The binder covered a largely helical face of subunit S of a bacterial restriction endonuclease, where phenylalanine, methionine and alanine side chains lay among charged and polar ones. Nothing was tested at the bench: all structures and effects on binding were predicted by a model.

Target sequence: MSQFIEMFKGDNQVPLGDICNIEKGATITRNDVLPGEVPVVAGGQEPSCYHNVANREAGAITVSASGAYAGYINFWNCPIFASDCNTIISKDDEKTDQTFVYFGLRAMQKQIYGLQKGGAQPHVYGKDLQKFMFPCPSYAKQIEFSKMAKQADKFRICWLQIAIYRDVWKPSFFNTKK

Starting binder, 72 residues: GFEERKKKIMEELEGMSAEEAQKVISEVAFNLALEAFAKGYPPEQKKAIKEFYDELEEFLERKRAEEAAAAQ

Structure prediction before any mutation:
Amino acid sequence: MSQFIEMFKGDNQVPLGDICNIEKGATITRNDVLPGEVPVVAGGQEPSCYHNVANREAGAITVSASGAYAGYINFWNCPIFASDCNTIISKDDEKTDQTFVYFGLRAMQKQIYGLQKGGAQPHVYGKDLQKFMFPCPSYAKQIEFSKMAKQADKFRICWLQIAIYRDVWKPSFFNTKK
Amino acid sequence: GFEERKKKIMEELEGMSAEEAQKVISEVAFNLALEAFAKGYPPEQKKAIKEFYDELEEFLERKRAEEAAAAQ
Repeated sequence: MSQFIEMFKGDNQVPLGDICNIEKGATITRNDVLPGEVPVVAGGQEPSCYHNVANREAGAITVSASGAYAGYINFWNCPIFASDCNTIISKDDEKTDQTFVYFGLRAMQKQIYGLQKGGAQPHVYGKDLQKFMFPCPSYAKQIEFSKMAKQADKFRICWLQIAIYRDVWKPSFFNTKK
Repeated sequence: GFEERKKKIMEELEGMSAEEAQKVISEVAFNLALEAFAKGYPPEQKKAIKEFYDELEEFLERKRAEEAAAAQ
């Protein structure tokens, strides 16, 4: 979002990798997936499937790594299995607020899509995320922004609620709505 | 003023499906948060924005209920 960039243009700007740990997810094959409630987060905008083991705690930011939505910014209120994505976690929550990073990256979603490489299969690489310049205002300013932005976030559909509804809504139910 | 902005936003939303409205509301709500932060809105105006978010949530719930009823 250009408004966010302009608002923080006078604040200190740092490479994202200086304030966050950016880590690629792990490979998981269909044979490795076991029944569970843990979202497997890959290149899409929604979980690719559900697994019984997490490799990231709740509060992770994910950036889709490949496909049409490479660079898609998401936030997870629950543990996840990060796969074809990079996770972004503040190095020090008392200096760099995780929620501030999420809302800032969400506001800059267009710029993150601009990091895509490759025509036929776009990819967003962790090392380009490391170098991505990000505002680093005072912690107090981060928290003030986060508190206000958090109230706006209630309009984002919770992925967990959608997943529960999918388990309840059978294909025949959807077909009768035609 | 802010009340006039709210009225205009609500009028524009009325013509949208619940799905379209939710996407617009998410963006409007987020942009209001950015504006309040960037301009240093006083506490009473931040409170008014929070109350407007409650109005937006009620609007979405009503829209979804209307669409569900119309689909039967």

The binder met this face with its second and third helices. Each variant was built on, and compared with, the best design so far, called the reference.

Carrying L34→F in helix 2, the binder was predicted to hold the target more weakly than the starting design did. Leucine had rested against target M1 and F145, whereas the variant could not be placed reliably. The rigid ring may have been a poor fit for the space, and leucine was retained.

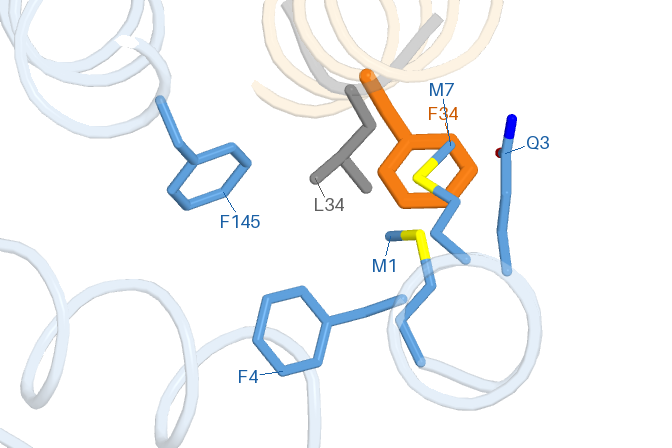
L34→F near target M1, M7 and F145, with the variant overlaid on the earlier pose (old side chain gray, new one orange, target residues blue). Dashes in these pictures mark polar contacts in a single prediction; the text follows the consensus of the predictions, so the two can differ.

With K50→L in helix 3, predicted binding improved. Both lysine and leucine lay against target Q151, so the partner was unchanged. Leucine probably covered the glutamine's side chain without bringing a charge to the interface, and it also favors helices. This variant became the reference.

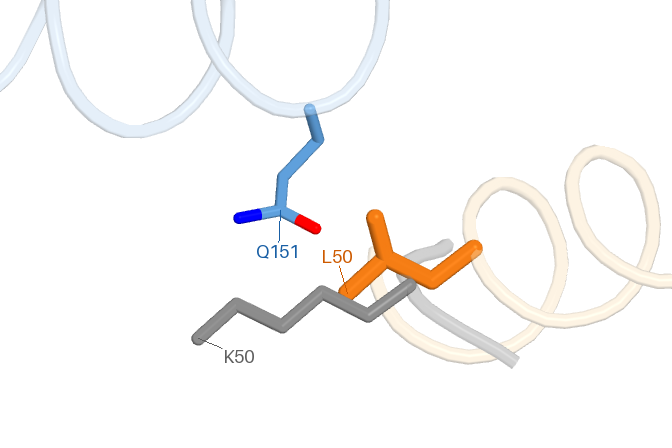
K50→L beside target Q151.

Predicted affinity for the L34→K variant went down. In the reference, leucine touched target A107 and F145, while lysine only grazed M7 and A107. Binder L50 gained contact with target M148, but binder E27 lost its salt bridge to target R106. A charged side chain seemed ill suited to this nonpolar patch, and the replacement was dropped.

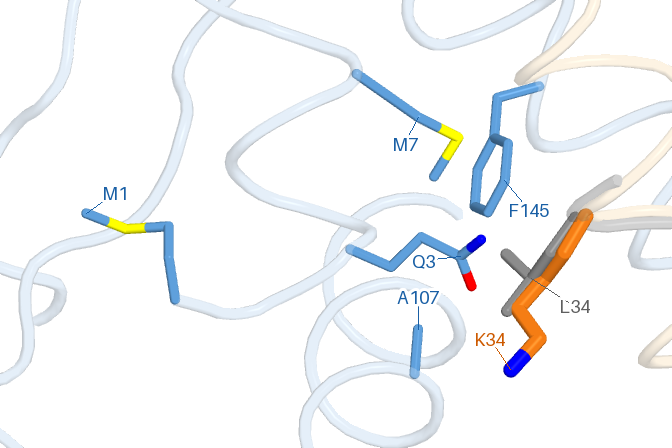
L34→K near target M7, A107 and F145.

With Y53→W in helix 3, the modelled complex seemed more loosely bound. Tyrosine had lain across target Q151, A152 and F155, and tryptophan kept these contacts while also reaching M148. The added contact brought no benefit, perhaps because the double ring fitted less comfortably, so tyrosine stayed.

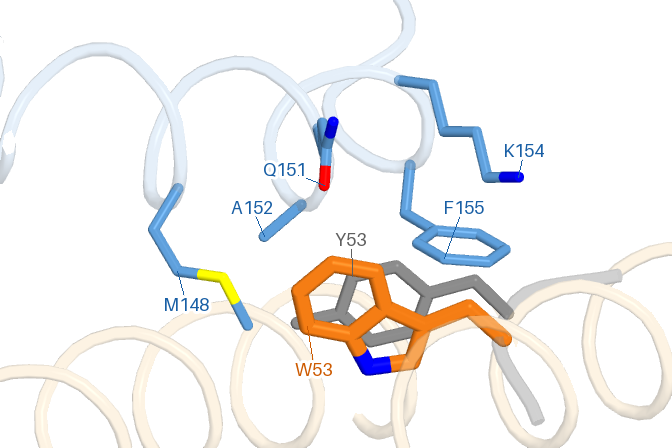
Y53→W with target M148, Q151, A152 and F155.

Carrying F30→H in helix 2, the binder formed a far weaker predicted interaction. Phenylalanine had nestled against target F103, R106 and A107, but the histidine variant had no dependable pose. A smaller, more polar ring would be expected to cover this surface less well, and it was not adopted.

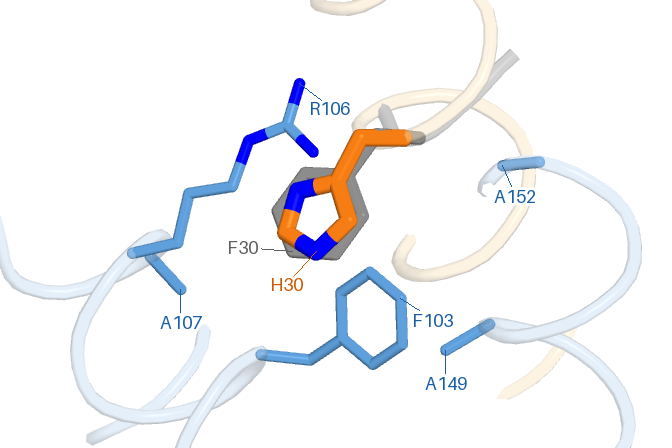
F30→H near target F103, R106 and A107.

Computed binding also suffered greatly with F30→Y. Tyrosine added only a hydroxyl to the ring that had met target F103, R106 and A107, yet the binder's position became uncertain. The site may have offered neither room nor a hydrogen-bonding partner for that group. The reference was unchanged.

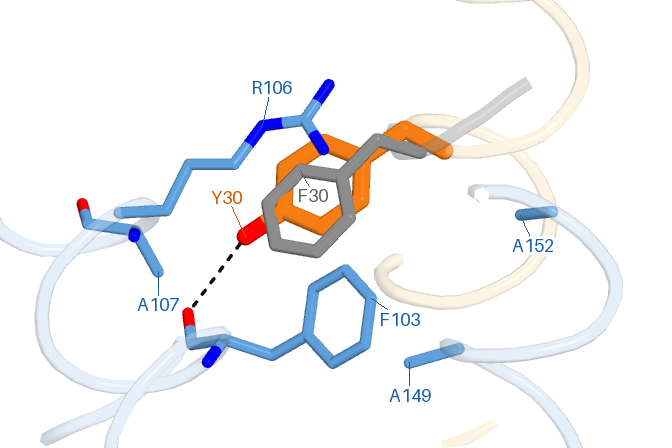
F30→Y near target F103, R106 and A107.

Predicted affinity for the S26→P variant, altered in helix 2, fell steeply. Serine had hydrogen-bonded to target R106, with both a backbone and a side-chain bond, and had touched F155. No trustworthy pose emerged with proline, which lacks both the hydroxyl and the backbone NH and probably distorted the helix. Serine was kept.

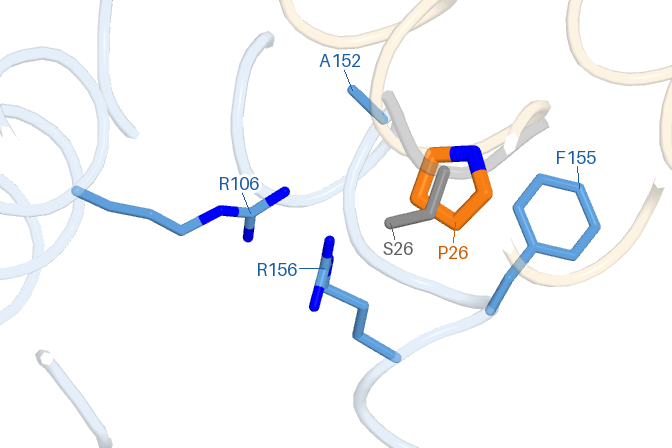
S26→P near target R106, F155 and R156.

With A33→G in helix 2 and L50→N in helix 3, the modelled complex seemed much more loosely bound. Alanine had touched target M148 and leucine Q151, but the variant could not be positioned with confidence. Both replacements removed nonpolar surface and introduced residues less favorable to helices. Their effects could not be separated, and neither was carried forward.

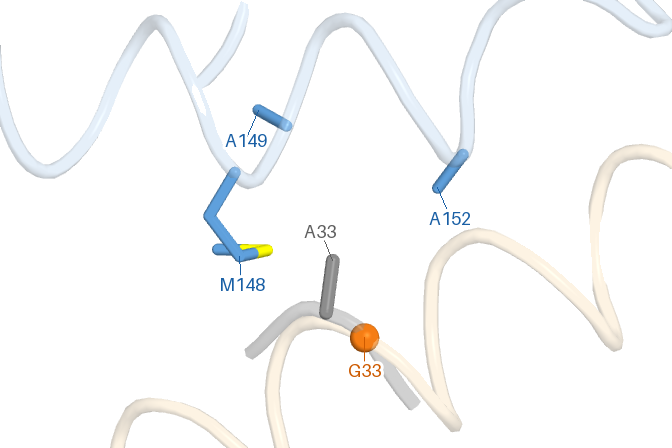
A33→G near target M148, A149 and A152.

Carrying F30→I, the binder was predicted to interact far more weakly. The contacts with target F103, R106 and A107 gave way to an unresolved pose, although isoleucine is also hydrophobic. Together with histidine and tyrosine, this suggested that the site needed a flat, wholly nonpolar ring. Phenylalanine remained.

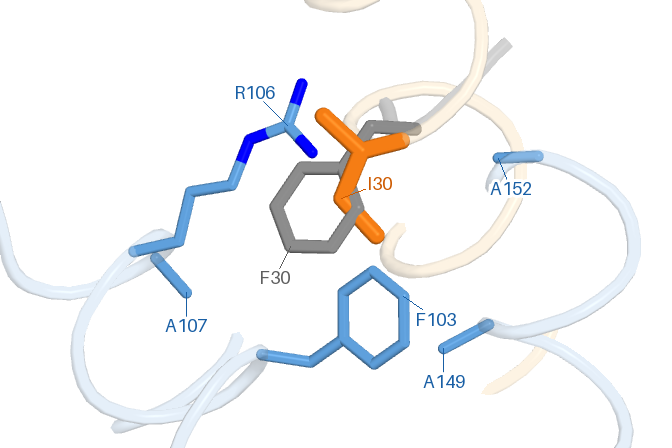
F30→I near target F103, R106 and A107.

With V24→A and A33→V, both in helix 2, predicted binding improved greatly. Position 24 had no persistent target contact in either form. At position 33, alanine had reached only target M148, whereas valine met F145, M148 and A149. Binder F37 and K46 also gained contact with M148, while the salt bridges from binder E27 to target R106 and binder D54 to target K154 disappeared. Valine plausibly filled a nonpolar hollow, but neither replacement was tried alone, so the gain belonged to the pair. Both entered the reference.

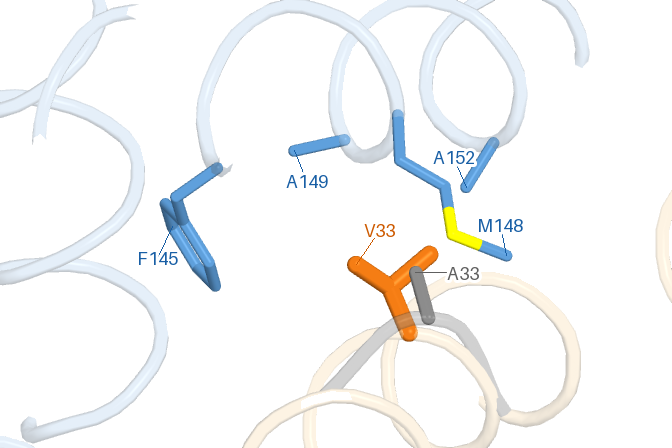
A33→V with target F145, M148, A149 and A152.

Predicted affinity for the L60→M variant, altered in helix 3, went up. Leucine had touched target F155, yet methionine made no lasting target contact. Elsewhere, binder E19 formed a salt bridge with target R166 and binder S26 met R156, while binder F30 lost contact with R106. The benefit may have come indirectly, through a small shift in how the binder sat. This variant became the reference.

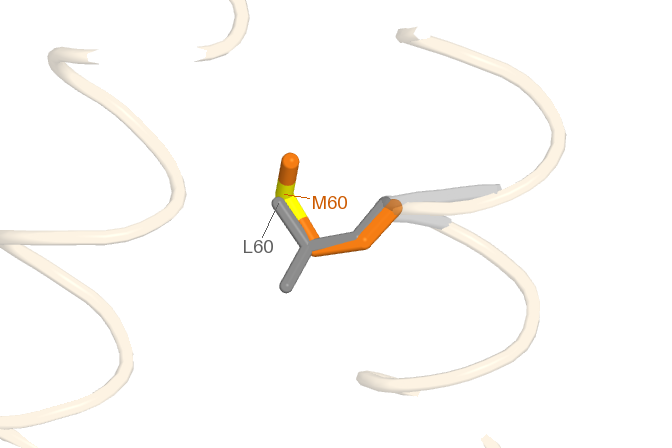
L60→M, with the old binder overlaid on the new pose and no target residue close enough to be drawn.

With Y53→F, the modelled complex seemed about as tightly bound as the reference. Phenylalanine met the same target residues as tyrosine, namely Q151, A152 and F155. The six-membered ring apparently did the work and the hydroxyl added little. With nothing gained, tyrosine was retained.

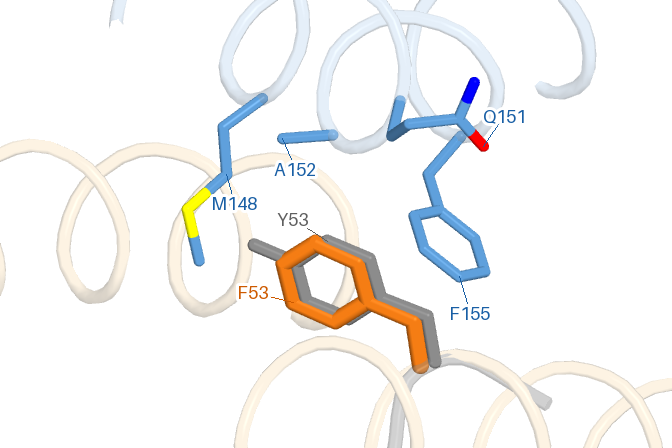
Y53→F with target Q151, A152 and F155.

Carrying Y41→E in the loop between helices 2 and 3, the binder formed a much weaker predicted interaction. Neither side chain touched the target consistently, but binder E19 lost its salt bridge to target R166 and binder Q22 lost contact with C158. These distant changes did not readily explain so large a drop, though tyrosine may have supported the binder's own fold. The replacement was discarded.

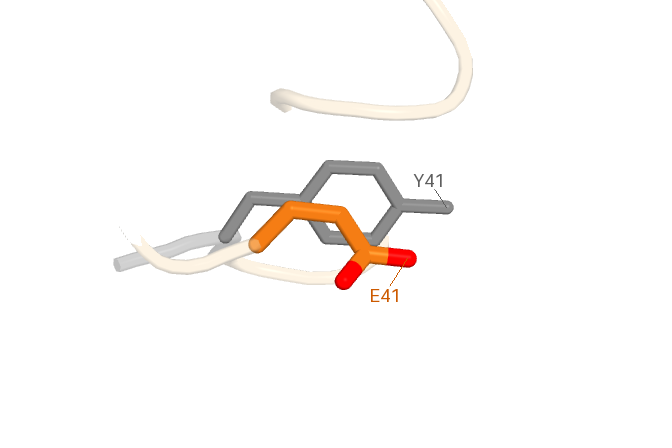
Y41→E, with no target residue close enough to be drawn.

Computed binding suffered with E58→V in helix 3. This position had no regular target partner before or after. Binder Q22 exchanged target C158 and W159 for I157, binder F30 regained R106, and the salt bridge from E19 to target R166 was lost. Valine favors helices less than glutamate does and may have unsettled the binder, but the contacts left the cause unclear. Glutamate stayed.

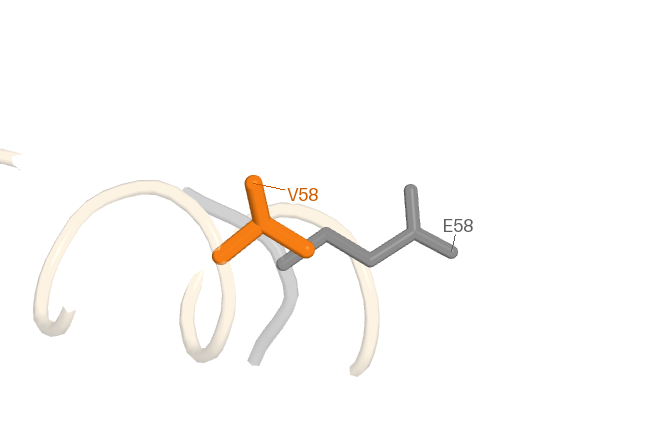
E58→V, with no target residue close enough to be drawn.

Predicted affinity for the L34→M variant went down. Leucine now touched target M7, A107 and F145, of which methionine kept only the first two, and the salt bridge from binder E19 to target R166 again disappeared. Nonpolar character alone appeared insufficient here, since the unbranched chain missed F145. Leucine was kept.

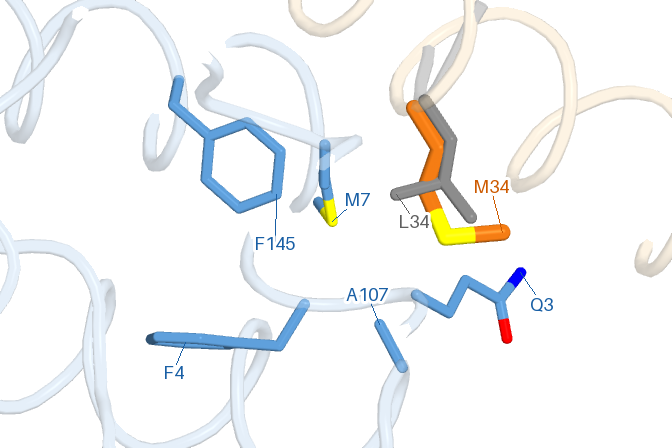
L34→M with target M7, A107 and F145.

With S17→T in a loop and Y53→F in helix 3, the modelled complex seemed about as tightly bound as before. Position 17 had no stable target contact with either residue, and phenylalanine again preserved the contacts with target Q151, A152 and F155. Since Y53→F alone had been neutral, threonine probably mattered little. Neither replacement was adopted.

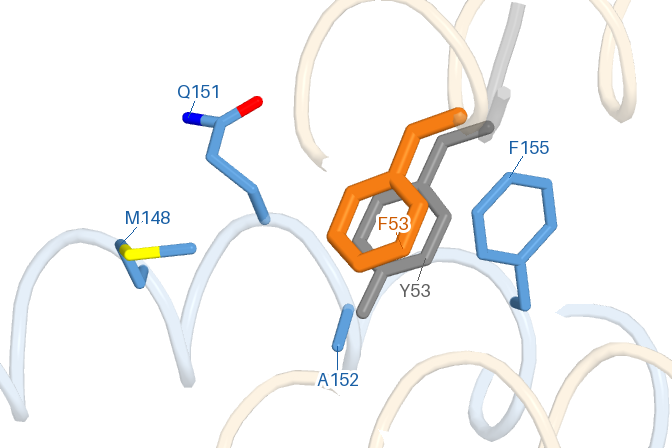
Y53→F, from the variant also carrying S17→T, with target Q151, A152 and F155.

Carrying L34→I and L50→F, the binder was predicted to hold the target far more weakly. Isoleucine kept target F145 but traded M7 and A107 for Q3 and F4, while phenylalanine at position 50 touched M148 and Q151 just as leucine had. Binder F30 regained target R106, and binder S26 lost R156. Branching closer to the backbone may have redirected side chain 34, but the larger ring at 50 could also have been responsible. Both were set aside.

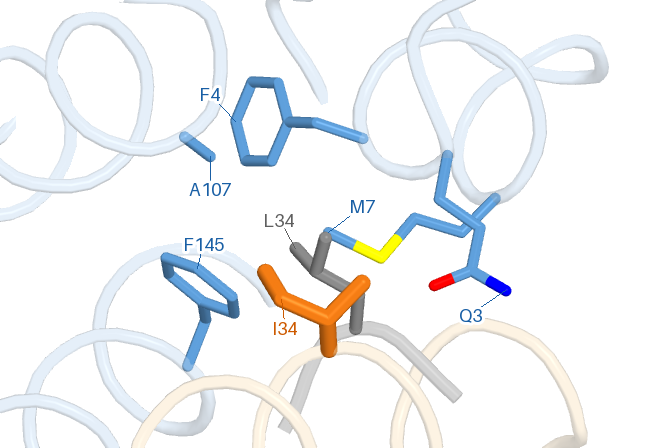
L34→I with target Q3, F4, M7, A107 and F145.

The best design overall carried V24→A, A33→V, K50→L and L60→M. It had a confidently modelled interface and was predicted to bind far better than the starting design.

Final binder: GFEERKKKIMEELEGMSAEEAQKAISEVAFNLVLEAFAKGYPPEQKKAILEFYDELEEFMERKRAEEAAAAQ

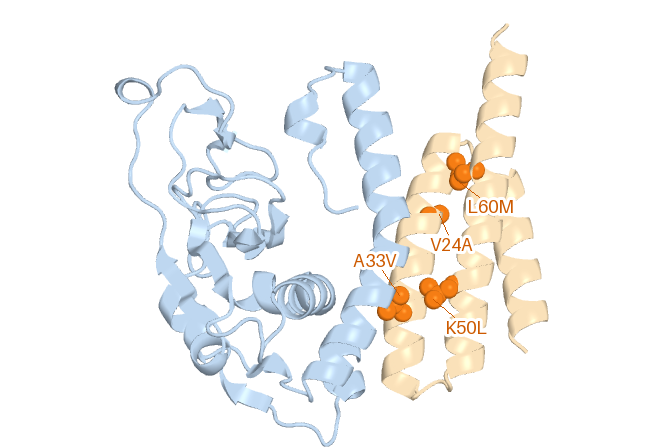
The whole final complex, with the target pale blue, the binder pale orange and the side chains that differ from the start as orange spheres.

The predictions favored a closely fitted nonpolar core on helix 2 of the binder. Position 30 needed phenylalanine against target F103 and A107, and position 34 did best with leucine against M7, A107 and F145. Valine at 33, introduced together with alanine at 24, covered target F145, M148 and A149, with binder F37 alongside. On helix 3, the predictions favored leucine at 50 against target M148 and Q151, tyrosine or phenylalanine at 53 against Q151, A152 and F155, and methionine at 60 despite its lack of steady contact. Binder I25, S26, A29, L56 and E57 also surrounded target F155. Polar anchors in the final model included a hydrogen bond from binder Q22 to the backbone of F155 and salt bridges from binder E19 to target R166 and K46 to E144, though none of these three binder residues was varied.

The predictions disfavored polar rings or isoleucine at 30, lysine, phenylalanine or methionine at 34, tryptophan at 53 and proline at 26. They also went against glycine at 33 paired with asparagine at 50, and isoleucine at 34 paired with phenylalanine at 50. Glutamate at 41 and valine at 58 lowered predicted binding without steadily touching the target, so positions outside the interface also called for care.